Biochemist: The target is a GyrI-like small molecule binding domain-containing protein from Pseudomonadota.

Target sequence: MKKHWLPFLLAFVLPLILTYWWWGGFNKASFEIAQRGPYHYAYMTQKGDYSKLPDKQQEVLGRLRQQGVAVGTPITLLLNDARTTPKRDWVAQTGYLVDAHARVSEPLAIGDVPARLALVVKVKAQLLLAPGKAYSALMDYLDEHHMQFRQPTVELYQNGVLTVEMNL

Starting minibinder: DIERIRERIQLRLLRRYYRILELFIEFQVRLQRVRRRAARGGRRERREARREERRLRIEFNIDVFFEIFELFIEIIEIIEAA

A model of the two together, with the target as the first chain:
Amino acid sequence: MKKHWLPFLLAFVLPLILTYWWWGGFNKASFEIAQRGPYHYAYMTQKGDYSKLPDKQQEVLGRLRQQGVAVGTPITLLLNDARTTPKRDWVAQTGYLVDAHARVSEPLAIGDVPARLALVVKVKAQLLLAPGKAYSALMDYLDEHHMQFRQPTVELYQNGVLTVEMNL
Amino acid sequence: DIERIRERIQLRLLRRYYRILELFIEFQVRLQRVRRRAARGGRRERREARREERRLRIEFNIDVFFEIFELFIEIIEIIEAA
Repeated sequence: MKKHWLPFLLAFVLPLILTYWWWGGFNKASFEIAQRGPYHYAYMTQKGDYSKLPDKQQEVLGRLRQQGVAVGTPITLLLNDARTTPKRDWVAQTGYLVDAHARVSEPLAIGDVPARLALVVKVKAQLLLAPGKAYSALMDYLDEHHMQFRQPTVELYQNGVLTVEMNL
Repeated sequence: DIERIRERIQLRLLRRYYRILELFIEFQVRLQRVRRRAARGGRRERREARREERRLRIEFNIDVFFEIFELFIEIIEIIEAA
């Protein structure tokens, strides 16, 4: 009885394991302290939970294209410590990197992150697996070094790599 | 066309990304609360805390699994509608 279902179990479980491996499930986050920025970006602000951030980012893209502004890498800034801030008070900015001299019309705004020393966490993984890996590594580092979480958290995603930066 | 299907899938993927980030944050808040209680307690409280931490980790992993599963279903529906 047991030996007859073993091939079925392997046929189900093995593809799941191979898919997880293919998505970068066993990849580790890399960690460094490095000079990052400057970033010049066009954005819209989201208040409350993060459910509308993707829609806002898409709206920024559409408006930049309509205004003829060249669009760079997508960027999101989390302006609160979500662990200690109620969801109704969460604030984030999302949009795209733009040229330093780009001009935009409302409702878009221009933001700047100066070049600064940052704690940089990178992980090559599918977006679905990436936040747990990146933020776990970040939280472990902060706990180990008795450091406080500092805002903003800058998120960049390009070429299958999630980059999370925290100001030092 | 194919470009629009790709854009629809990318939007759904990014929505799941932020959903999983919120689940992770909730997990971390609950984990910190358990650890603070254990730091103030004795041997029994520390043992109970280790059990609760394992339970919270399993719960988070299950929640992420269902988010991935639901995304897979949504992708199939998008492709079939095309």

All structures and binding effects here are computed predictions that experiments would have to confirm.

Does mutating the binder's I to L at position 68 gain or lose affinity?

Structural biologist: It loses predicted affinity. On the binder's second helix, I68 touches target W23 and L128. Leucine keeps L128 but loses W23, so the branching of the side chain may matter. The starting design remains the parent sequence.

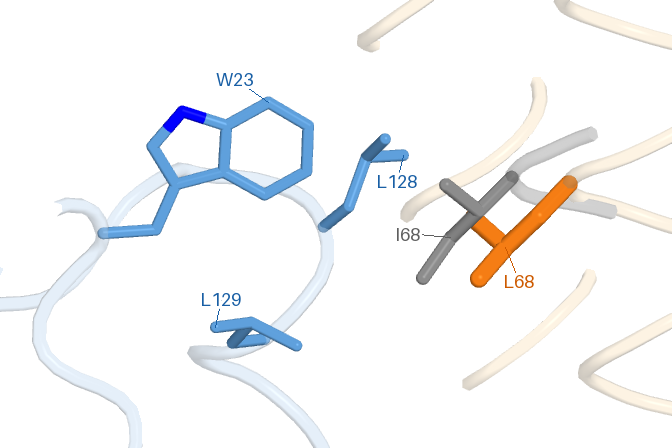
I to L at position 68, with the old side chain gray, the new one orange, and target W23, L128 and L129 blue. These views use one predicted model apiece and draw its polar contacts as dashes; the text goes by what most predictions agree on, which may be fewer bonds.

Biochemist: What's the effect of E to D at position 7, R to D at 15, I to M at 20 and Q to I at 28?

Structural biologist: Negative, strongly so in the prediction, and no reliable pose emerges. In the parent sequence, R15 on the first helix forms a salt bridge with target D55. Aspartate could repel that partner, though this step doesn't isolate it.

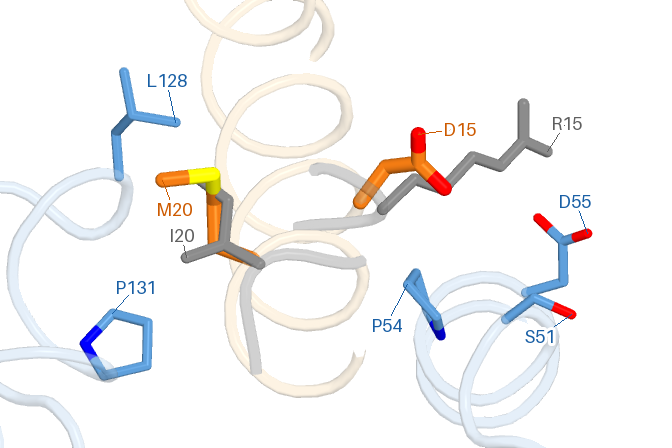
I to M at position 20 and R to D at 15, with target P54, D55, L128 and P131.

Biochemist: How does L to F at position 21 fare?

Structural biologist: It is predicted to fare worse. Leucine fits against target Y50, P131 and Y135. The ring trades P131 for target L78 and A82, while binder Y18 loses its hydrogen bond to target T76. The extra bulk may shift the helix.

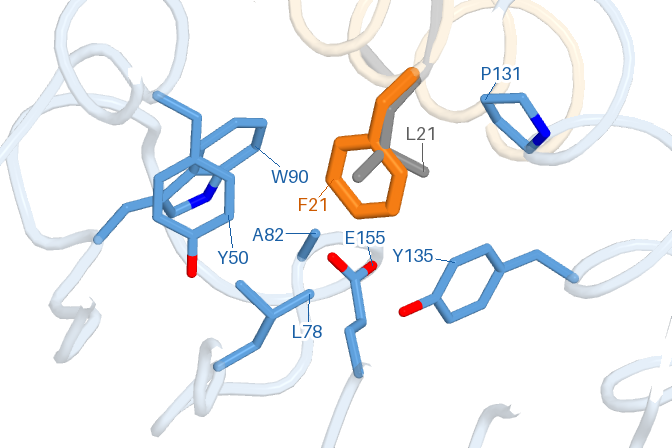
L to F at position 21, with target Y50, L78, A82, P131 and Y135.

Biochemist: Is I to R at position 25 predicted to bind more strongly?

Structural biologist: No, it is predicted to bind far more weakly, with no dependable placement. Isoleucine nestles against target A82, R83 and W90, where a long, positive side chain probably fits poorly.

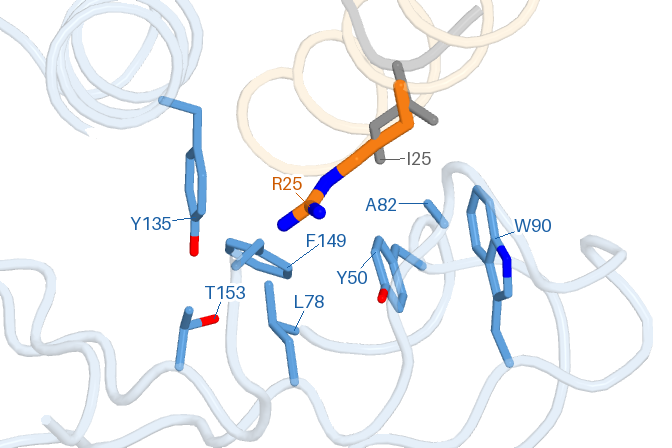
I to R at position 25, with target Y50, A82, W90 and Y135.

Biochemist: Does L to F at position 11 gain or lose affinity?

Structural biologist: Neither; predicted affinity is about the same. The ring keeps leucine's contact with target P54 and also reaches D55 and Q58, but touching more surface brings no clear benefit. The parent sequence stays.

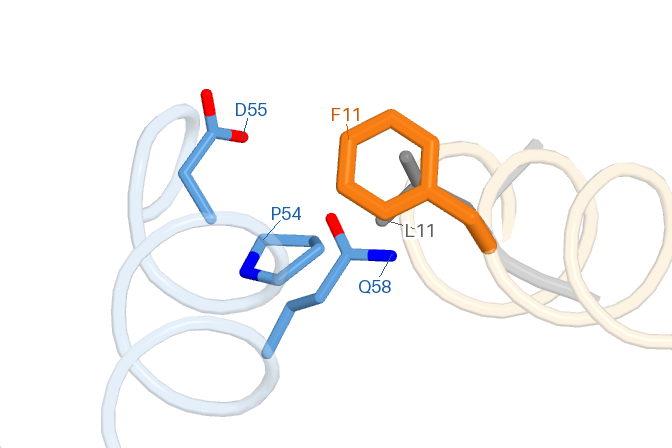
L to F at position 11, with target P54, D55 and Q58.

Biochemist: What's the effect of L to V at positions 11 and 14, Y to Q at 18 and E to L at 26?

Structural biologist: Sharply negative in the prediction, leaving the pose uncertain. Binder Y18 normally lies against target Y50, L53 and P54, the leucines also meet P54, and binder E26 pairs with target K87. The mutations plausibly weaken packing and charge pairing together.

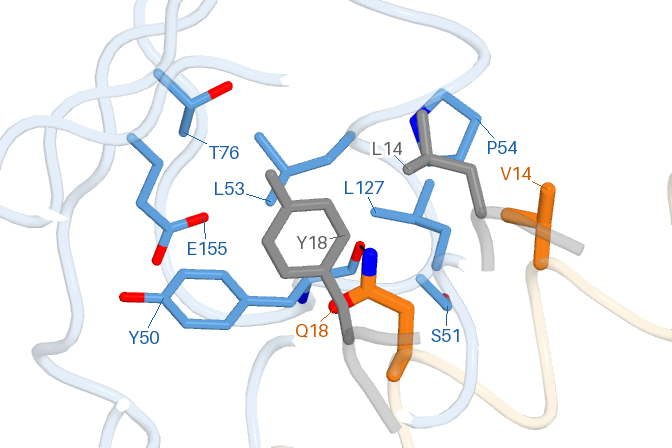
Y to Q at position 18 and L to V at 14, with target Y50, L53, P54 and T76.

Biochemist: How does V to D at position 29 fare?

Structural biologist: Far worse, as modelled. Valine rests against target R83, whereas aspartate only grazes it. An opposite charge doesn't guarantee a salt bridge, and nonpolar contact may suit this spot better, though that hardly explains so large a drop.

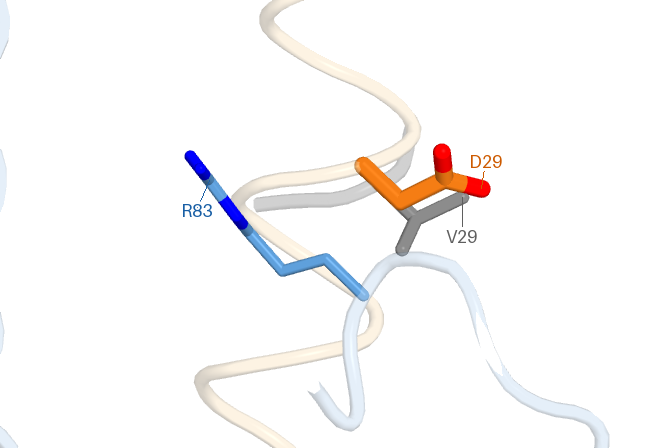
V to D at position 29, with target R83.

Biochemist: Should Y to Q at position 17 bind more strongly?

Structural biologist: No, weaker binding is expected. Tyrosine lies among target L127, P131 and L162 and hydrogen-bonds to E155. Glutamine bonds to the L127 backbone instead and loses E155 and L162, suggesting that the ring's reach matters.

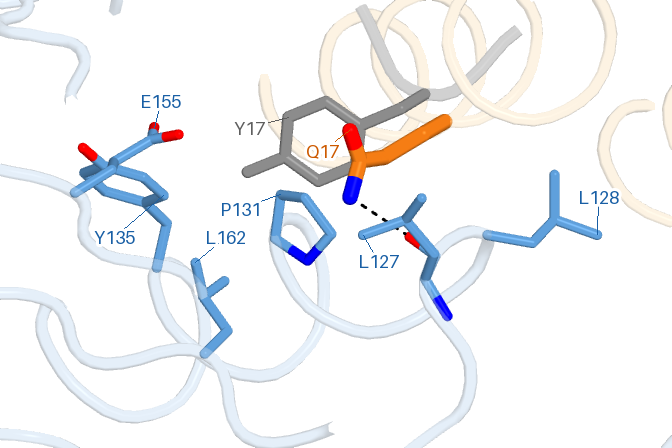
Y to Q at position 17, with target L127, P131, E155 and L162.

Biochemist: Is affinity gained or lost with Q to V at position 10, Y to I at 17, I to L at 25 and L to F at 71?

Structural biologist: Much predicted affinity is lost, and the binder has no trustworthy pose. Isoleucine cannot make Y17's hydrogen bond to target E155, but reshaping the binder's contacts at 25 and 71 could also contribute.

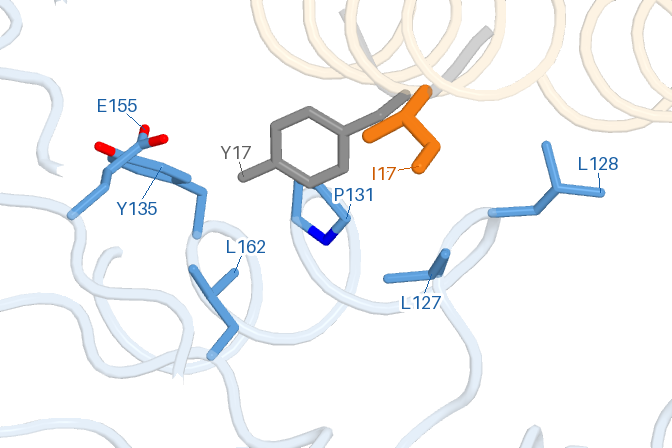
Y to I at position 17, with target L127, P131, E155 and L162.

Biochemist: What's the effect of L to E at position 13?

Structural biologist: Positive, by prediction. Leucine leans on target L127 and L128, while glutamate hydrogen-bonds to Q126 in the adjoining loop, so a polar group may suit this edge of the hydrophobic patch. Binder I68 also picks up target L129, and binder L21 loses target P131. This becomes the parent sequence.

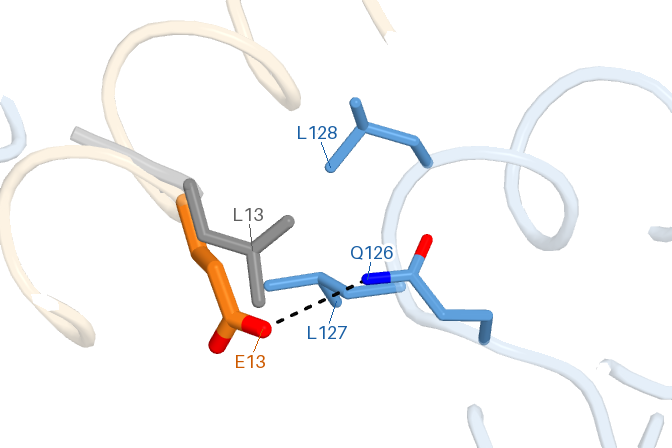
L to E at position 13, with target Q126, L127 and L128.

Biochemist: How does it fare with I to A at position 20, E to D at 22, F to L at 24 and R to E at 35?

Structural biologist: The prediction is far worse. The shorter D22 keeps the salt bridge to target K87 but no longer reaches Y50 or W90. Binder A20 loses target P131, and binder L24 loses target G132 and S136. Smaller side chains seem to loosen the fit collectively.

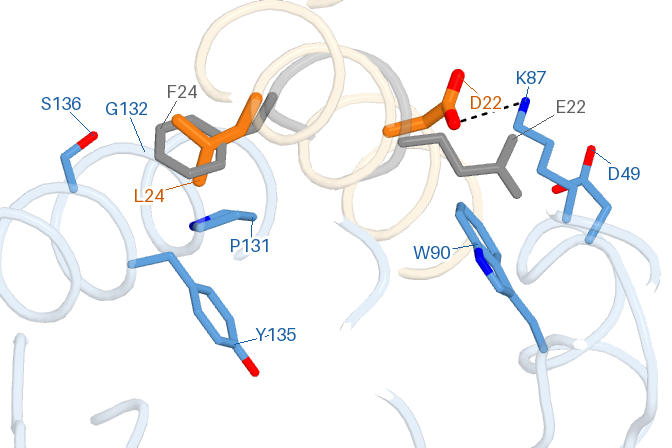
E to D at position 22 and F to L at 24, with target K87, W90, G132, Y135 and S136.

Biochemist: Is stronger binding predicted for E to A at position 13, L to P at 21, E to K at 22 and F to L at 24?

Structural biologist: No, predicted binding is much weaker, without a convincing pose. Proline may distort the first helix, lysine may repel target K87, and alanine cannot keep the side-chain bond to target Q126.

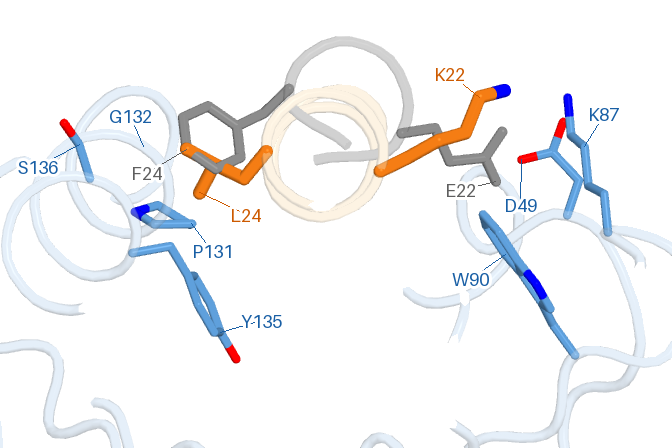
E to K at position 22 and F to L at 24, with target D49, K87, W90 and Y135.

Biochemist: Is affinity gained or lost with Q to Y at position 10, L to F at 11, Q to E at 28 and L to A at 71?

Structural biologist: Predicted affinity is gained, making this the new parent sequence. Where Q10 has no steady partner, tyrosine hydrogen-bonds to target Q57 and touches P74 and L127. Binder F11 shifts from target P54 to Q57 and L61, keeping Q58. Binder Q28 only brushes target M139, but glutamate settles against it and R83. Binder A71 still meets target L128. Broader coverage probably helps, though no single mutation can take the credit.

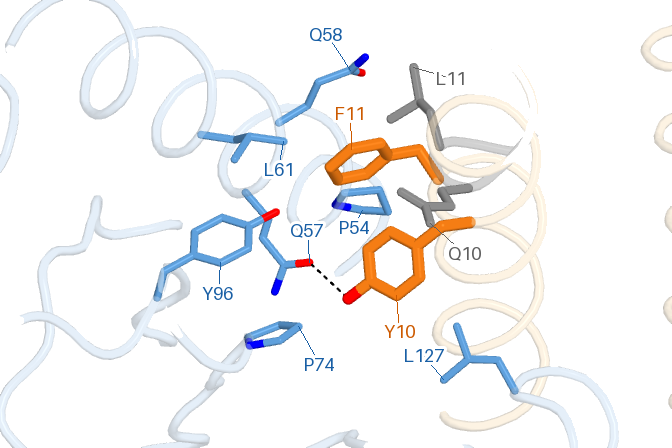
L to F at position 11 and Q to Y at 10, with target Q57, Q58, L61, P74 and L127.

Biochemist: What's the effect of E to S at position 13, L to K at 14, Y to W at 18 and I to E at 25?

Structural biologist: Negative, as computed. Tryptophan keeps the aromatic packing but loses tyrosine's hydrogen bonds to target T76 and E155. Binder E25 gives up target R83 and W90, and binder K14 gives up target Q57. These losses apparently outweigh serine's bond to target Q126.

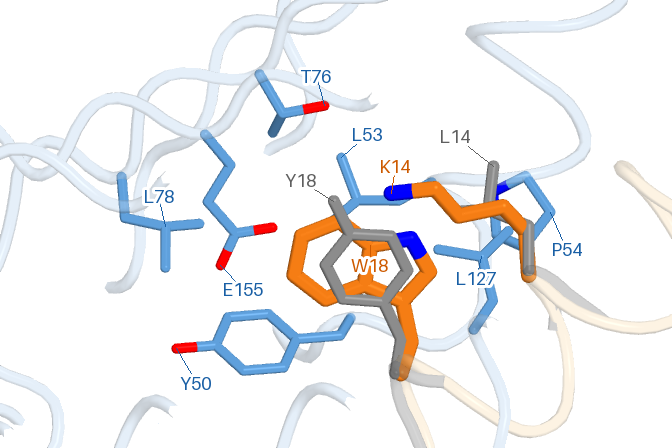
Y to W at position 18 and L to K at 14, with target Y50, P54, T76, L127 and E155.

Biochemist: How does Y to E at position 17 fare?

Structural biologist: It is expected to fare far worse. Glutamate still touches target L127 and P131, but loses L162 and puts a negative charge beside E155. A hydrogen bond likely gives way to repulsion.

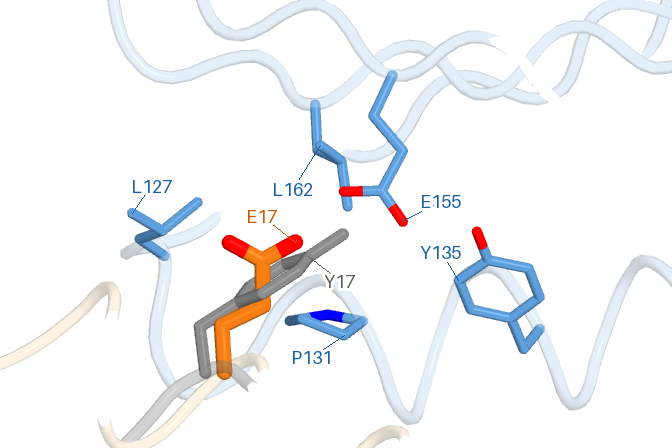
Y to E at position 17, with target L127, P131, E155 and L162.

Biochemist: Should binding be stronger with E to Y at position 7, E to K at 22, E to M at 28 and I to L at 68?

Structural biologist: No, it is modelled as far weaker. Binder K22 pairs with target D49, but sits near the positive K87 and loses Y50 and W90. Binder Y7 forfeits a salt bridge to target R65, and binder M28 makes no steady contact. Any of these may contribute.

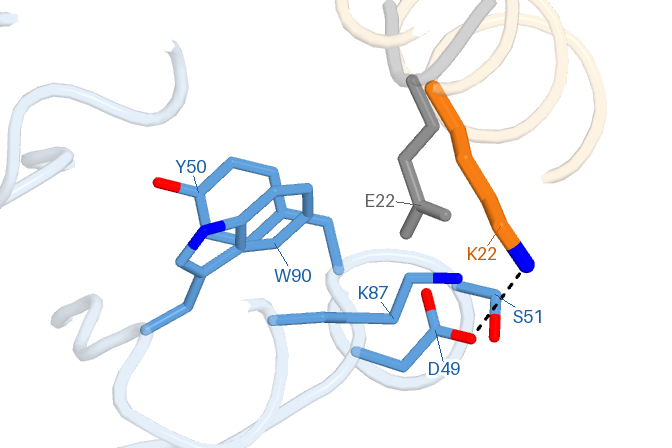
E to K at position 22, with target D49, Y50, K87 and W90.

Biochemist: Is affinity gained or lost with E to L at position 13, I to M at 20, A to D at 71 and I to V at 75?

Structural biologist: This step loses predicted affinity. Binder positions 13 and 75 slip away from target L128, while binder M20 moves onto it from target P131. Binder D71 sets a charge against that same leucine, which may be costly, although the effects can't be separated.

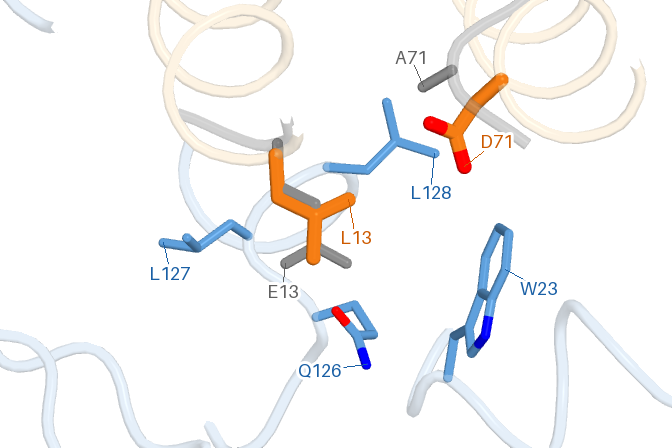
E to L at position 13 and A to D at 71, with target W23, Q126, L127 and L128.

Biochemist: Which design is best overall?

Structural biologist: The one carrying L to E at position 13, then Q to Y at 10, L to F at 11, Q to E at 28 and L to A at 71. It is predicted to bind far better than the start, with a confidently modelled interface.

Its sequence: DIERIRERIYFRELRRYYRILELFIEFEVRLQRVRRRAARGGRRERREARREERRLRIEFNIDVFFEIFEAFIEIIEIIEAA

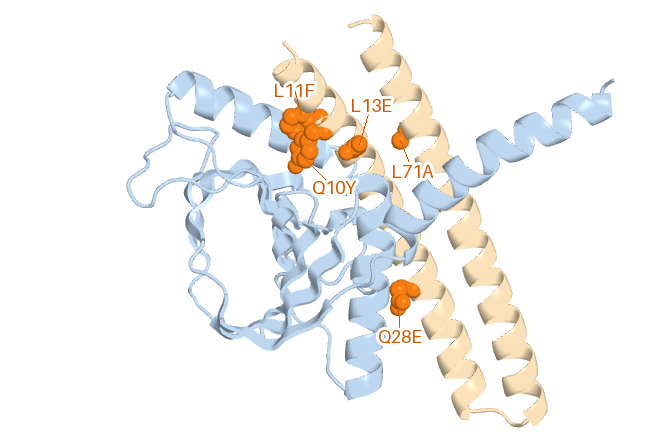
The final complex, with the target pale blue, the binder pale orange and side chains that differ from the start as orange spheres.

Biochemist: What does this target want from a binder?

Structural biologist: The predictions favor an interface carried mainly by the first helix. At its center are tyrosines at 17 and 18, combining ring packing with hydrogen bonds to target E155 and, from 18, T76. They favor moderate aliphatic side chains at 21, 25 and 29, and glutamate at 13. Glutamate at 22, reaching target Y50, K87 and W90, also looks preferred, as do aromatics at 10, 11 and 24 and glutamate at 28, though that support comes from combined mutations. They argue against extra bulk at 21, charge at 25, aspartate at 29, proline within the helix, and like charges facing target D55, K87 or E155.